# A nanobody against a SnoaL-like domain-containing protein

The starting design was a nanobody (VHH) set against the strands and nearby loops of a SnoaL-like domain-containing protein from the Bacteroidota/Chlorobiota group. All structures and outcomes here were computed, not measured.

Target sequence: MNLPKVVADLVEAQNRFDSVAYANCFSETALVFDEGKTHHGRKEIEHWIADSNERYKATMKPVGFEEKETESLLKAETSGNFEGSPIVLTYHLEIVDELIQSLKITG

Starting nanobody: EVQLVESGGGLVQPGGSLTLSCAASGFTFPIDLMAWYRQAPGKKRELVAYITDEGKTNYMKSVKGRFTISRDNAKNSVYLQMNSLRAEDTAVYYCAAVEKGENDLYWGQGTLVTVSS

Modelled complex:
């Protein structure tokens, strides 16, 4: 599967539970929308994913990727310590200048 | 009905200043974050600055020190003071907001800023 480098790096960082590498895929002003909360900027995103990694140990297997006009959609089979695992999730990505500006995850 | 209405765009010379305003209405829950994005012709829309309901701010690198975002929670309004404007700041500027407990941004219609001699 042909993924943009930043998306491939995000998947790799997630699968290693590397919260610093994960956060470095995002721009300094990036926004993550998850579970009704907004995480703002690299520091908050790093803390969010570190906490998520500790809680869920989630890993991603990309199963589809589509670029649209205003966003990119990554579909990935996500496995982890949560009810209903594994599940295919949709990662809505806005990518600007090879960095992720925003991320929203929907099921 | 949620609405975000921008104003204050226009034509300005390099080195000049403009203040953009955005008034939000129709939200069911308190607004968590308000932001300004911009889209130049032929480019993707980019996040310029944001401000949280607690007053935390952040700016894209190219505008830091020149732009100031501020917010009036009583009026549900956000402002962008743009100083030392450059030709590369020419874009349609969009106001955006997200409610507490929600995952989606709401968008305004945009206001055009042109920086030209």
């Amino acid at each position: 599967m042909n993924l943009p480098k930043v998306v491939a790096d995000l998947v790799e960082a997630q699968n290693r539970f590397d919260s610093v590498a994960y956060a470095n895929c995002f721009s300094e002003t990036a926004l993550v929308f998850d579970e009704g909360k907004t995480h703002h900027g690299r520091k908050e995103i790093e803390h969010w994913i570190a906490d998520s990694n500790e809680r869920y140990k989630a890993t991603m297997k990309p199963v589809g990727f589509e670029e649209k006009e205003t966003e990119s959609l990554l579909k990935a089979e996500t496995s982890g310590n949560f009810e209903g695992s594994p599940i295919v999730l949709t990662y809505h990505l806005e990518i600007v200048d090879e960095l992720i500006q925003s991320l929203k995850i929907t099921g | 009905e949620v609405q975000l209405v921008e104003s204050g765009g226009g034509l300005v010379q390099p080195g000049g200043s403009l203040t953009l305003s955005c008034a939000a209405s129709g939200f069911t829950f308190p607004i968590d974050l308000m932001a300004w994005y911009r889209q130049a012709p032929g480019k993707k829309r980019e996040l310029v600055a944001y401000i949280t309901d607690e007053g935390k701010t952040n700016y894209m690198k190219s505008v830091k020190g020149r732009f100031t975002i501020s917010r009036d929670n009583a009026k549900n309004s956000v402002y962008l003071q743009m100083n030392s404007l450059r030709a590369e700041d020419t874009a349609v500027y969009y106001c955006a907001a997200v409610e507490k407990g929600e995952n989606d941004l709401y968008w305004g219609q945009g206001t055009l800023v042109t920086v030209s001699s």

Numbering runs sequentially along each chain, not by an antibody scheme. Binder L33, Y50 and T52 gathered around target H40, while framework L47 lay against target T29, L31 and Q101. CDR3 covered target F33, and binder K56 and D104 formed salt bridges with target E44 and K104, respectively. Each variant was made from and compared with the baseline, the best design so far.

## G to D at position 101

In CDR3, G101 shared a backbone hydrogen bond with target G36. The variant was predicted to bind more loosely than the baseline. It had no reliable pose, perhaps because the loop needed glycine's flexibility.

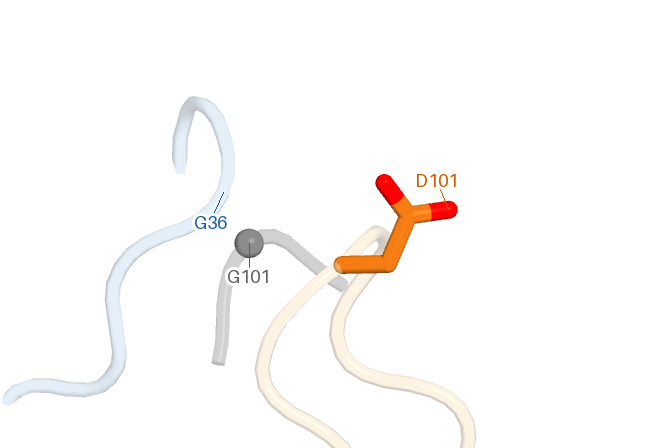
G to D at position 101 near target G36, with the old residue gray, the new one orange and the target blue. Throughout, dashed lines are the polar contacts of just the one model drawn; the text goes by what most predictions agree on, which may be fewer bonds.

## E to H at position 102

Binder E102 only grazed target G36. With histidine, the modelled complex seemed just as tightly bound, and the mutation was not kept. H102 was equally peripheral, which may explain the tie, although binder N103 gained contact with target D34.

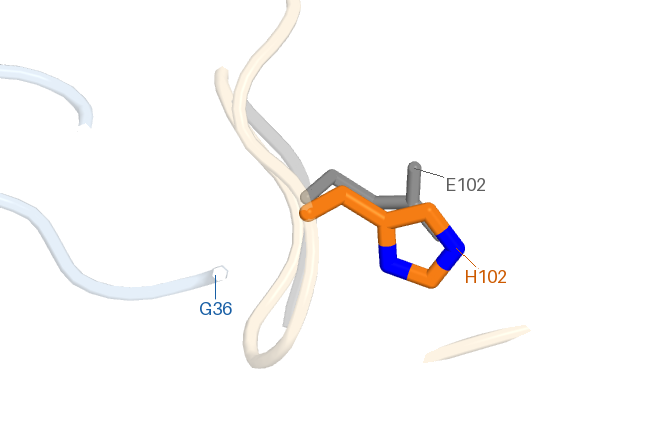
E to H at position 102, beside target G36.

## D to E at position 32

In CDR1, D32 lightly brushed target T38. Predicted recognition of the target improved with glutamate, and this variant became the baseline. E32 hydrogen-bonded to target H40, while binder G101 lost its bond to target G36. The extra methylene probably brought the carboxylate within reach of the histidine.

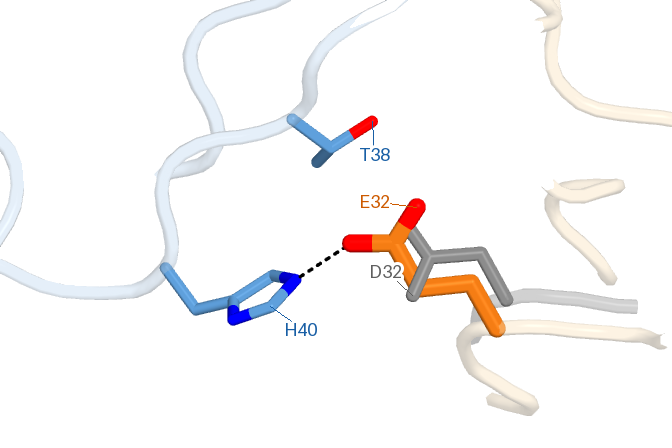
D to E at position 32, with target T38 and H40.

## N to D at position 103

In CDR3, N103 hydrogen-bonded to the backbone of target G36. Predicted binding was on par with the baseline, so asparagine stayed. D103 formed a salt bridge with target K104 instead, apparently an even trade.

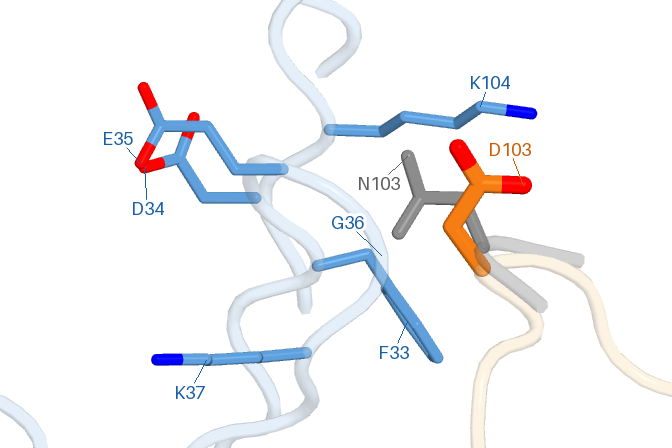
N to D at position 103, with target F33, G36 and K104.

## L to F at position 105

CDR3 residue L105 rested on target F33. With phenylalanine, the modelled complex seemed more loosely bound. The ring also reached target L31, and new contacts appeared elsewhere, but binder E32 lost its hydrogen bond to target H40, binder L33 its packing there, and binder K44 its bond to target I95. The added bulk may have shifted the nanobody.

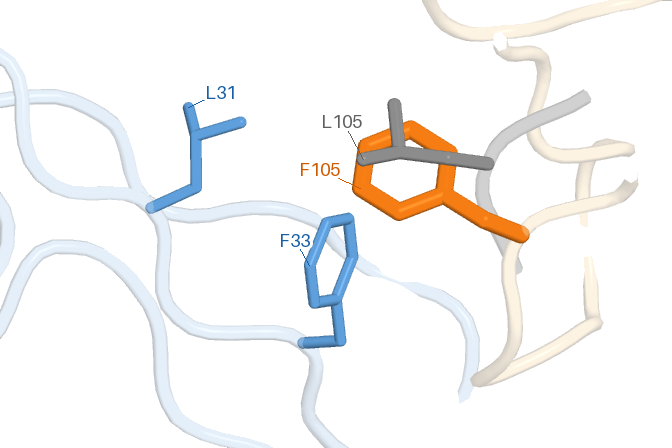
L to F at position 105, with target L31 and F33.

## T to Y at position 52

In CDR2, T52 lay against target H40. Predicted recognition was far poorer with tyrosine than in the baseline. No dependable pose emerged, and the ring may have been too large for this spot.

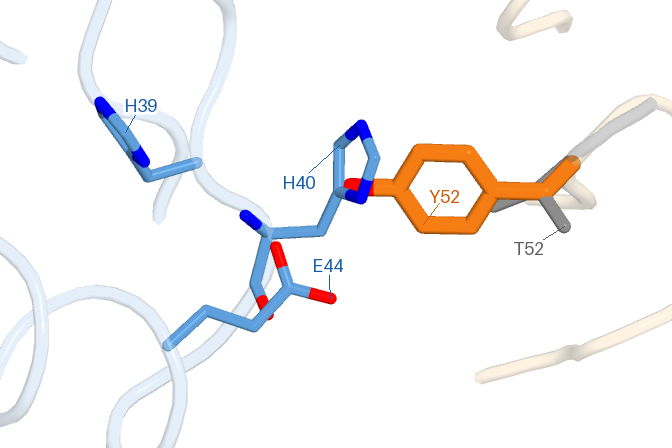
T to Y at position 52, overlaid on the earlier pose with target H39, H40 and E44.

## N to R at position 103

Binder N103 still bonded to the backbone of target G36. The arginine variant was predicted to bind far more loosely. Its placement was uncertain, but a long, positive side chain would plausibly be repelled by target K104.

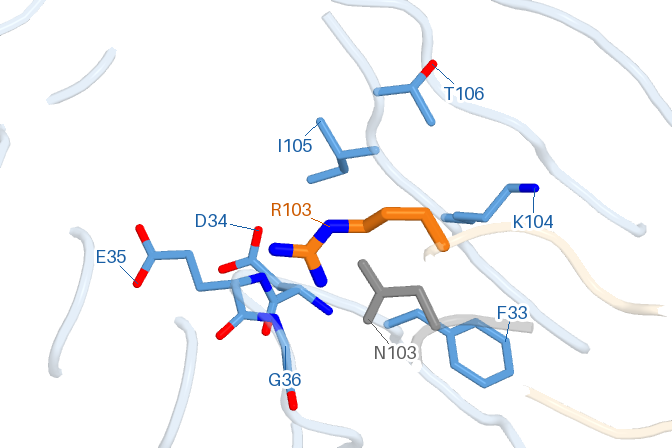
N to R at position 103, with target F33, G36 and K104.

## E to L at position 32

Binder E32 hydrogen-bonded to target H40. With leucine, the modelled complex seemed much more loosely bound. It lacked a trustworthy pose, possibly because a hydrocarbon side chain cannot offer the histidine a polar partner.

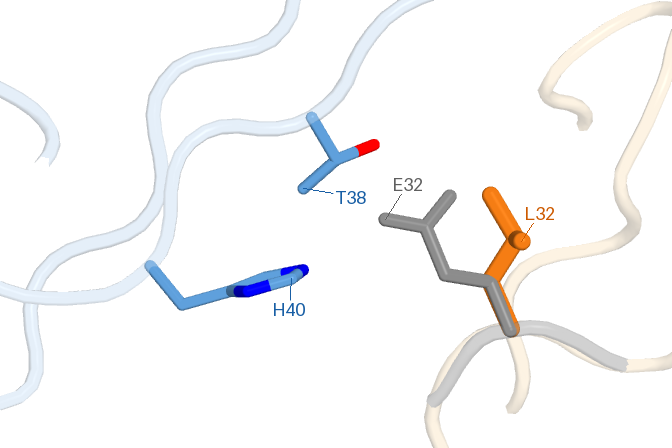
E to L at position 32, overlaid on the earlier pose with target T38 and H40.

## V to L at position 98

In CDR3, V98 touched target F33. Predicted recognition improved with leucine, which was carried forward. L98 spanned target F33 and T38, although binder L105 lost its packing against that phenylalanine. The longer hydrophobic side chain probably covered the strand surface better.

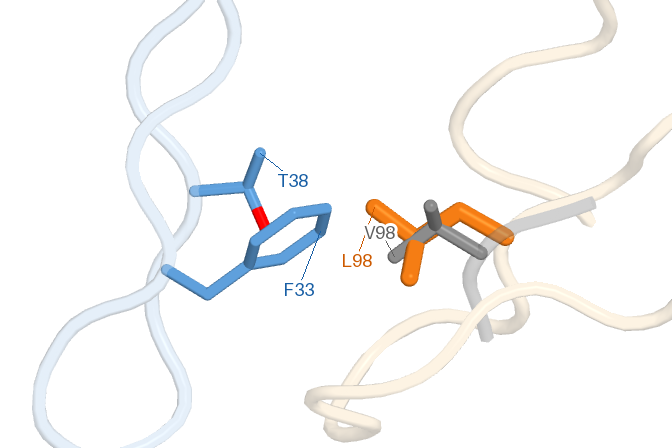
V to L at position 98, with target F33 and T38.

## N to K at position 58

In CDR2, N58 hydrogen-bonded to the backbone of target E28 and leaned on target T29. The variant was predicted to bind more loosely than the baseline. K58 only skimmed those residues, suggesting that the short amide suited this loop better.

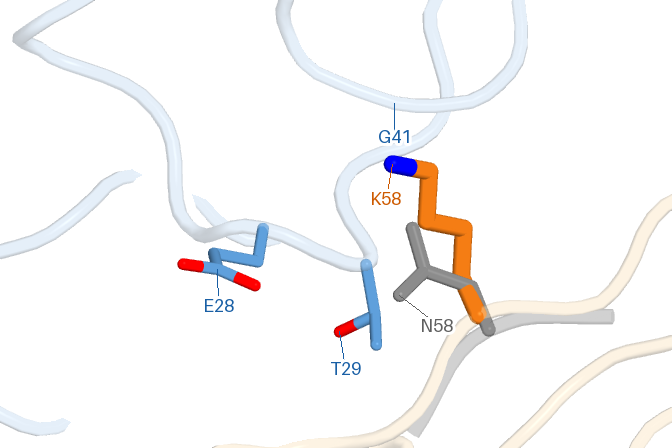
N to K at position 58, with target E28, T29 and G41.

## Y to M at position 59

Binder Y59 made marginal contact with target T29. With methionine, the modelled complex seemed less tightly bound. M59 was just as marginal, so the contacts did not explain the loss.

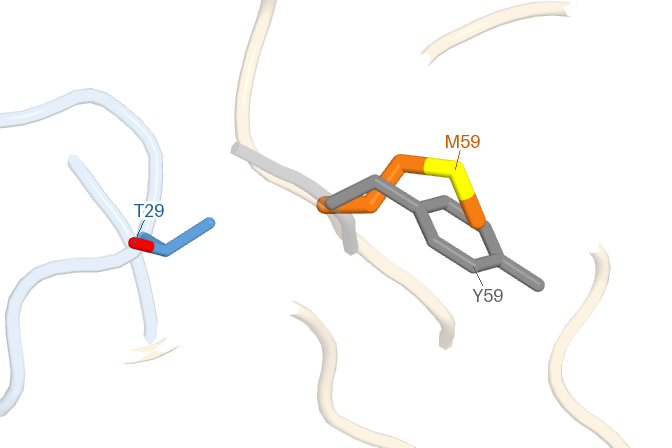
Y to M at position 59, beside target T29.

## Y to F at position 50

In CDR2, Y50 packed against target T29, L31 and H40 and hydrogen-bonded to the backbone of target G41. Predicted recognition improved with phenylalanine, giving a new baseline. F50 kept the packing and now rested against G41. Binder L47 and N103 gained backbone hydrogen bonds to target T29 and K104, respectively, while binder N58 lost its packing on T29. Removing the hydroxyl may have let the surfaces settle together.

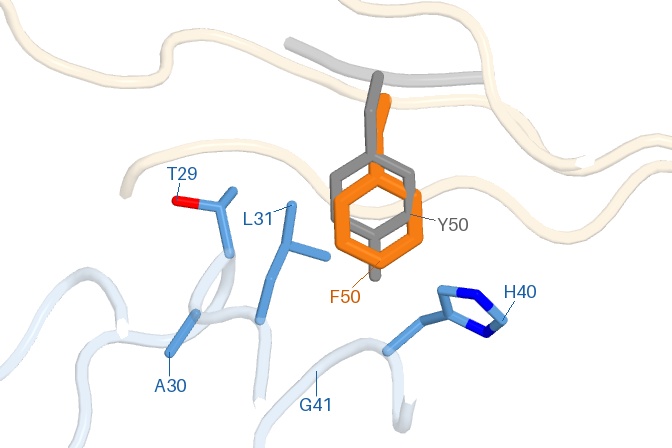
Y to F at position 50, with target T29, L31, H40 and G41.

## F to V at position 50

Binder F50 covered target T29, L31, H40 and G41. The valine variant was predicted to bind far more loosely. It could not be placed reliably, and valine was probably too small to fill the ring's space.

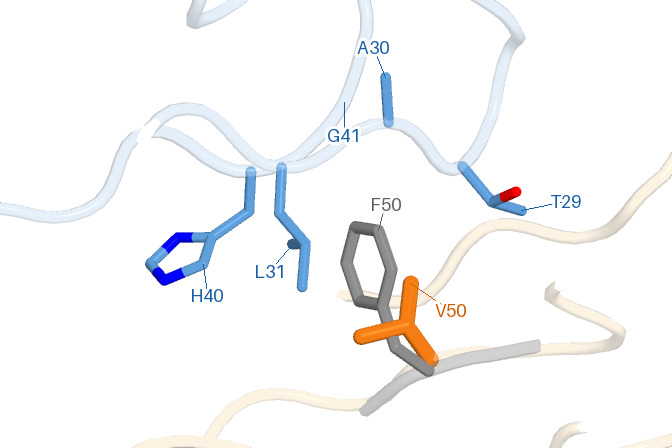
F to V at position 50, overlaid on the earlier pose with target T29, L31, H40 and G41.

## T to K at position 52

Binder T52 sat against target H40. With lysine, the modelled complex seemed more loosely bound. K52 kept that contact and added a salt bridge to target E44, but binder K56 lost its bond to the H40 backbone, and binder N103 its packing on target K104. As with tyrosine, a larger side chain seemed hard to accommodate.

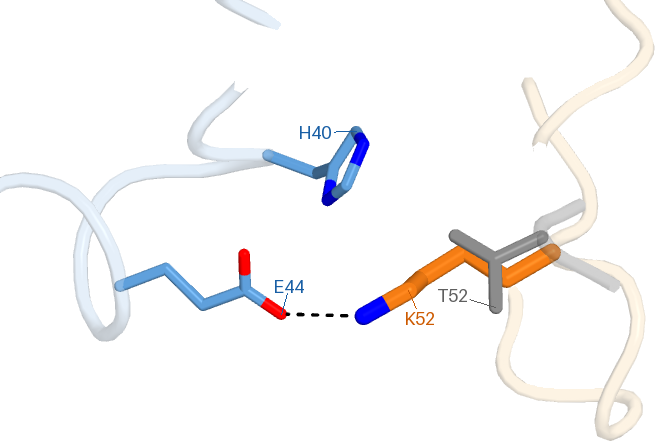
T to K at position 52, with target H40 and E44.

## F to Q at position 50

The ring of binder F50 lay across target T29, L31, H40 and G41. With glutamine, predicted recognition was far poorer than in the baseline. No convincing pose resulted, and a flexible polar amide was presumably a poor substitute for a flat, nonpolar ring.

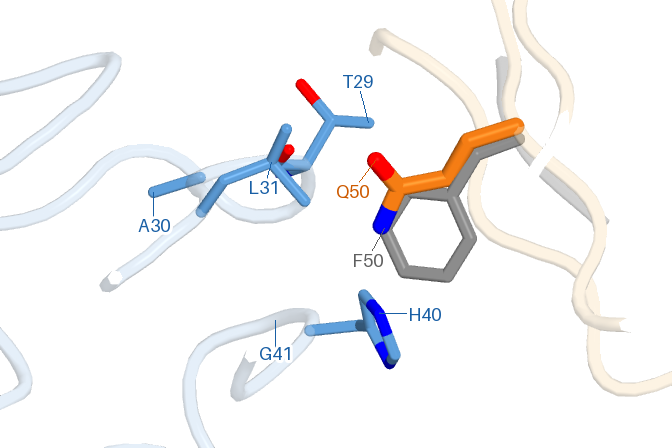
F to Q at position 50, with target T29, L31, H40 and G41.

## L to V at position 98

Binder L98 contacted target F33 and T38. The return to valine was predicted to loosen binding greatly. V98 reached only F33. Despite some gains elsewhere, binder K44, L47 and F50 lost interactions with target V96, T29 and G41, respectively, suggesting that leucine helped seat the whole interface.

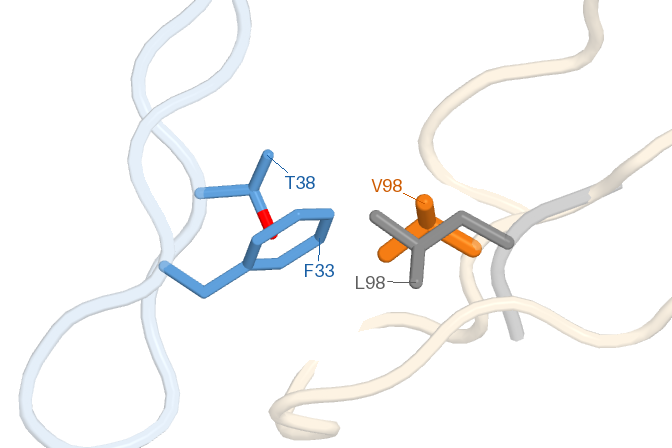
L to V at position 98, with target F33 and T38.

## N to L at position 58

Binder N58 hydrogen-bonded to the backbone of target E28. With leucine, the modelled complex seemed far more loosely bound. L58 made only glancing contacts, and binder K44, L47 and F50 lost the same interactions as in the preceding variant. Like lysine, leucine gave up the bond to E28, a likely anchor.

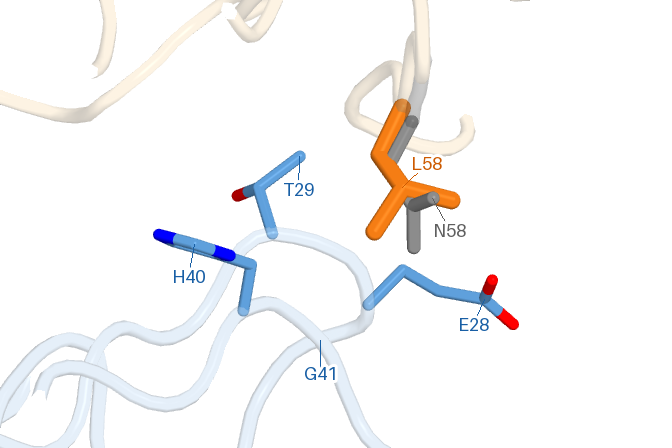
N to L at position 58, with target E28, T29, H40 and G41.

## N to D at position 103, alongside F50 and L98

Binder N103 now packed against target F33 and K104, with a backbone hydrogen bond to the lysine. Predicted recognition improved with aspartate, and the mutation joined the baseline. D103 kept the packing and replaced that bond with a salt bridge. Unlike before, there was no bond to target G36 to sacrifice, which may explain why the same mutation now helped.

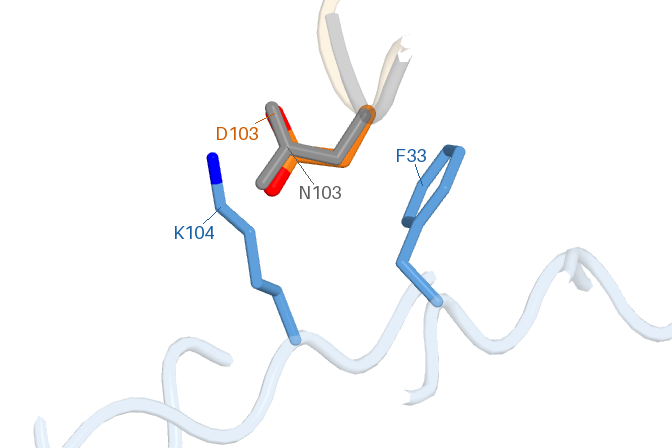
N to D at position 103, with target F33 and K104.

## L to F at position 33

In CDR1, L33 rested against target H40. The variant was predicted to bind far more loosely than the baseline. Its pose was unresolved, perhaps because the ring crowded the residues around the histidine.

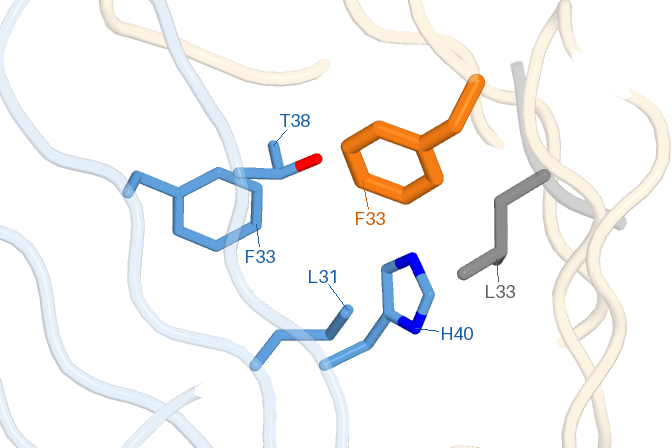
L to F at position 33, with target L31, F33, T38 and H40.

## The final design and what the target wants

The best design combined D to E at position 32, Y to F at position 50, V to L at position 98 and N to D at position 103. It was predicted to bind far better than the start, with a confidently modelled interface.

Final nanobody: EVQLVESGGGLVQPGGSLTLSCAASGFTFPIELMAWYRQAPGKKRELVAFITDEGKTNYMKSVKGRFTISRDNAKNSVYLQMNSLRAEDTAVYYCAALEKGEDDLYWGQGTLVTVSS

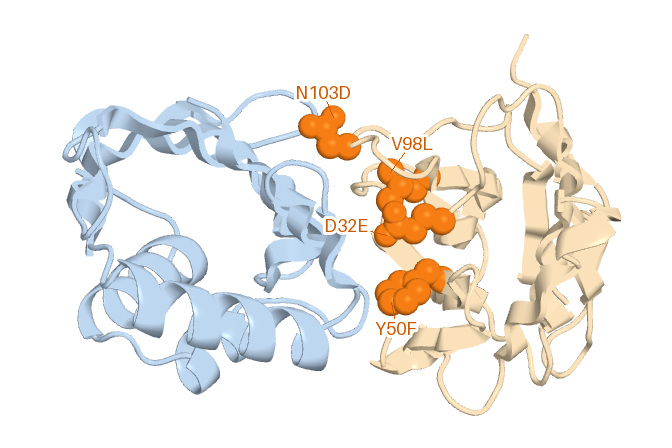
The final complex, with the target pale blue, the binder pale orange and the mutated side chains as orange spheres.

The predictions favored surrounding target H40 with a hydrogen-bonding glutamate at binder position 32, leucine at 33, a compact threonine at 52 and phenylalanine at 50, whose ring also covered target T29, L31 and G41. They favored leucine at 98 across target F33 and T38, asparagine at 58 for the target E28 backbone and, once binder F50 and L98 were present, aspartate at 103 facing target K104. Binder K44, R45, L47, K56 and D104 also carried contacts but were never varied.

The predictions argued against extra bulk at binder positions 33, 52 and 105, nonaromatic replacements at 50, a shorter side chain at 98, leucine at 32 and arginine at 103. They also favored leaving binder N58, Y59 and G101 in place, and weighing any new contact against those it displaced.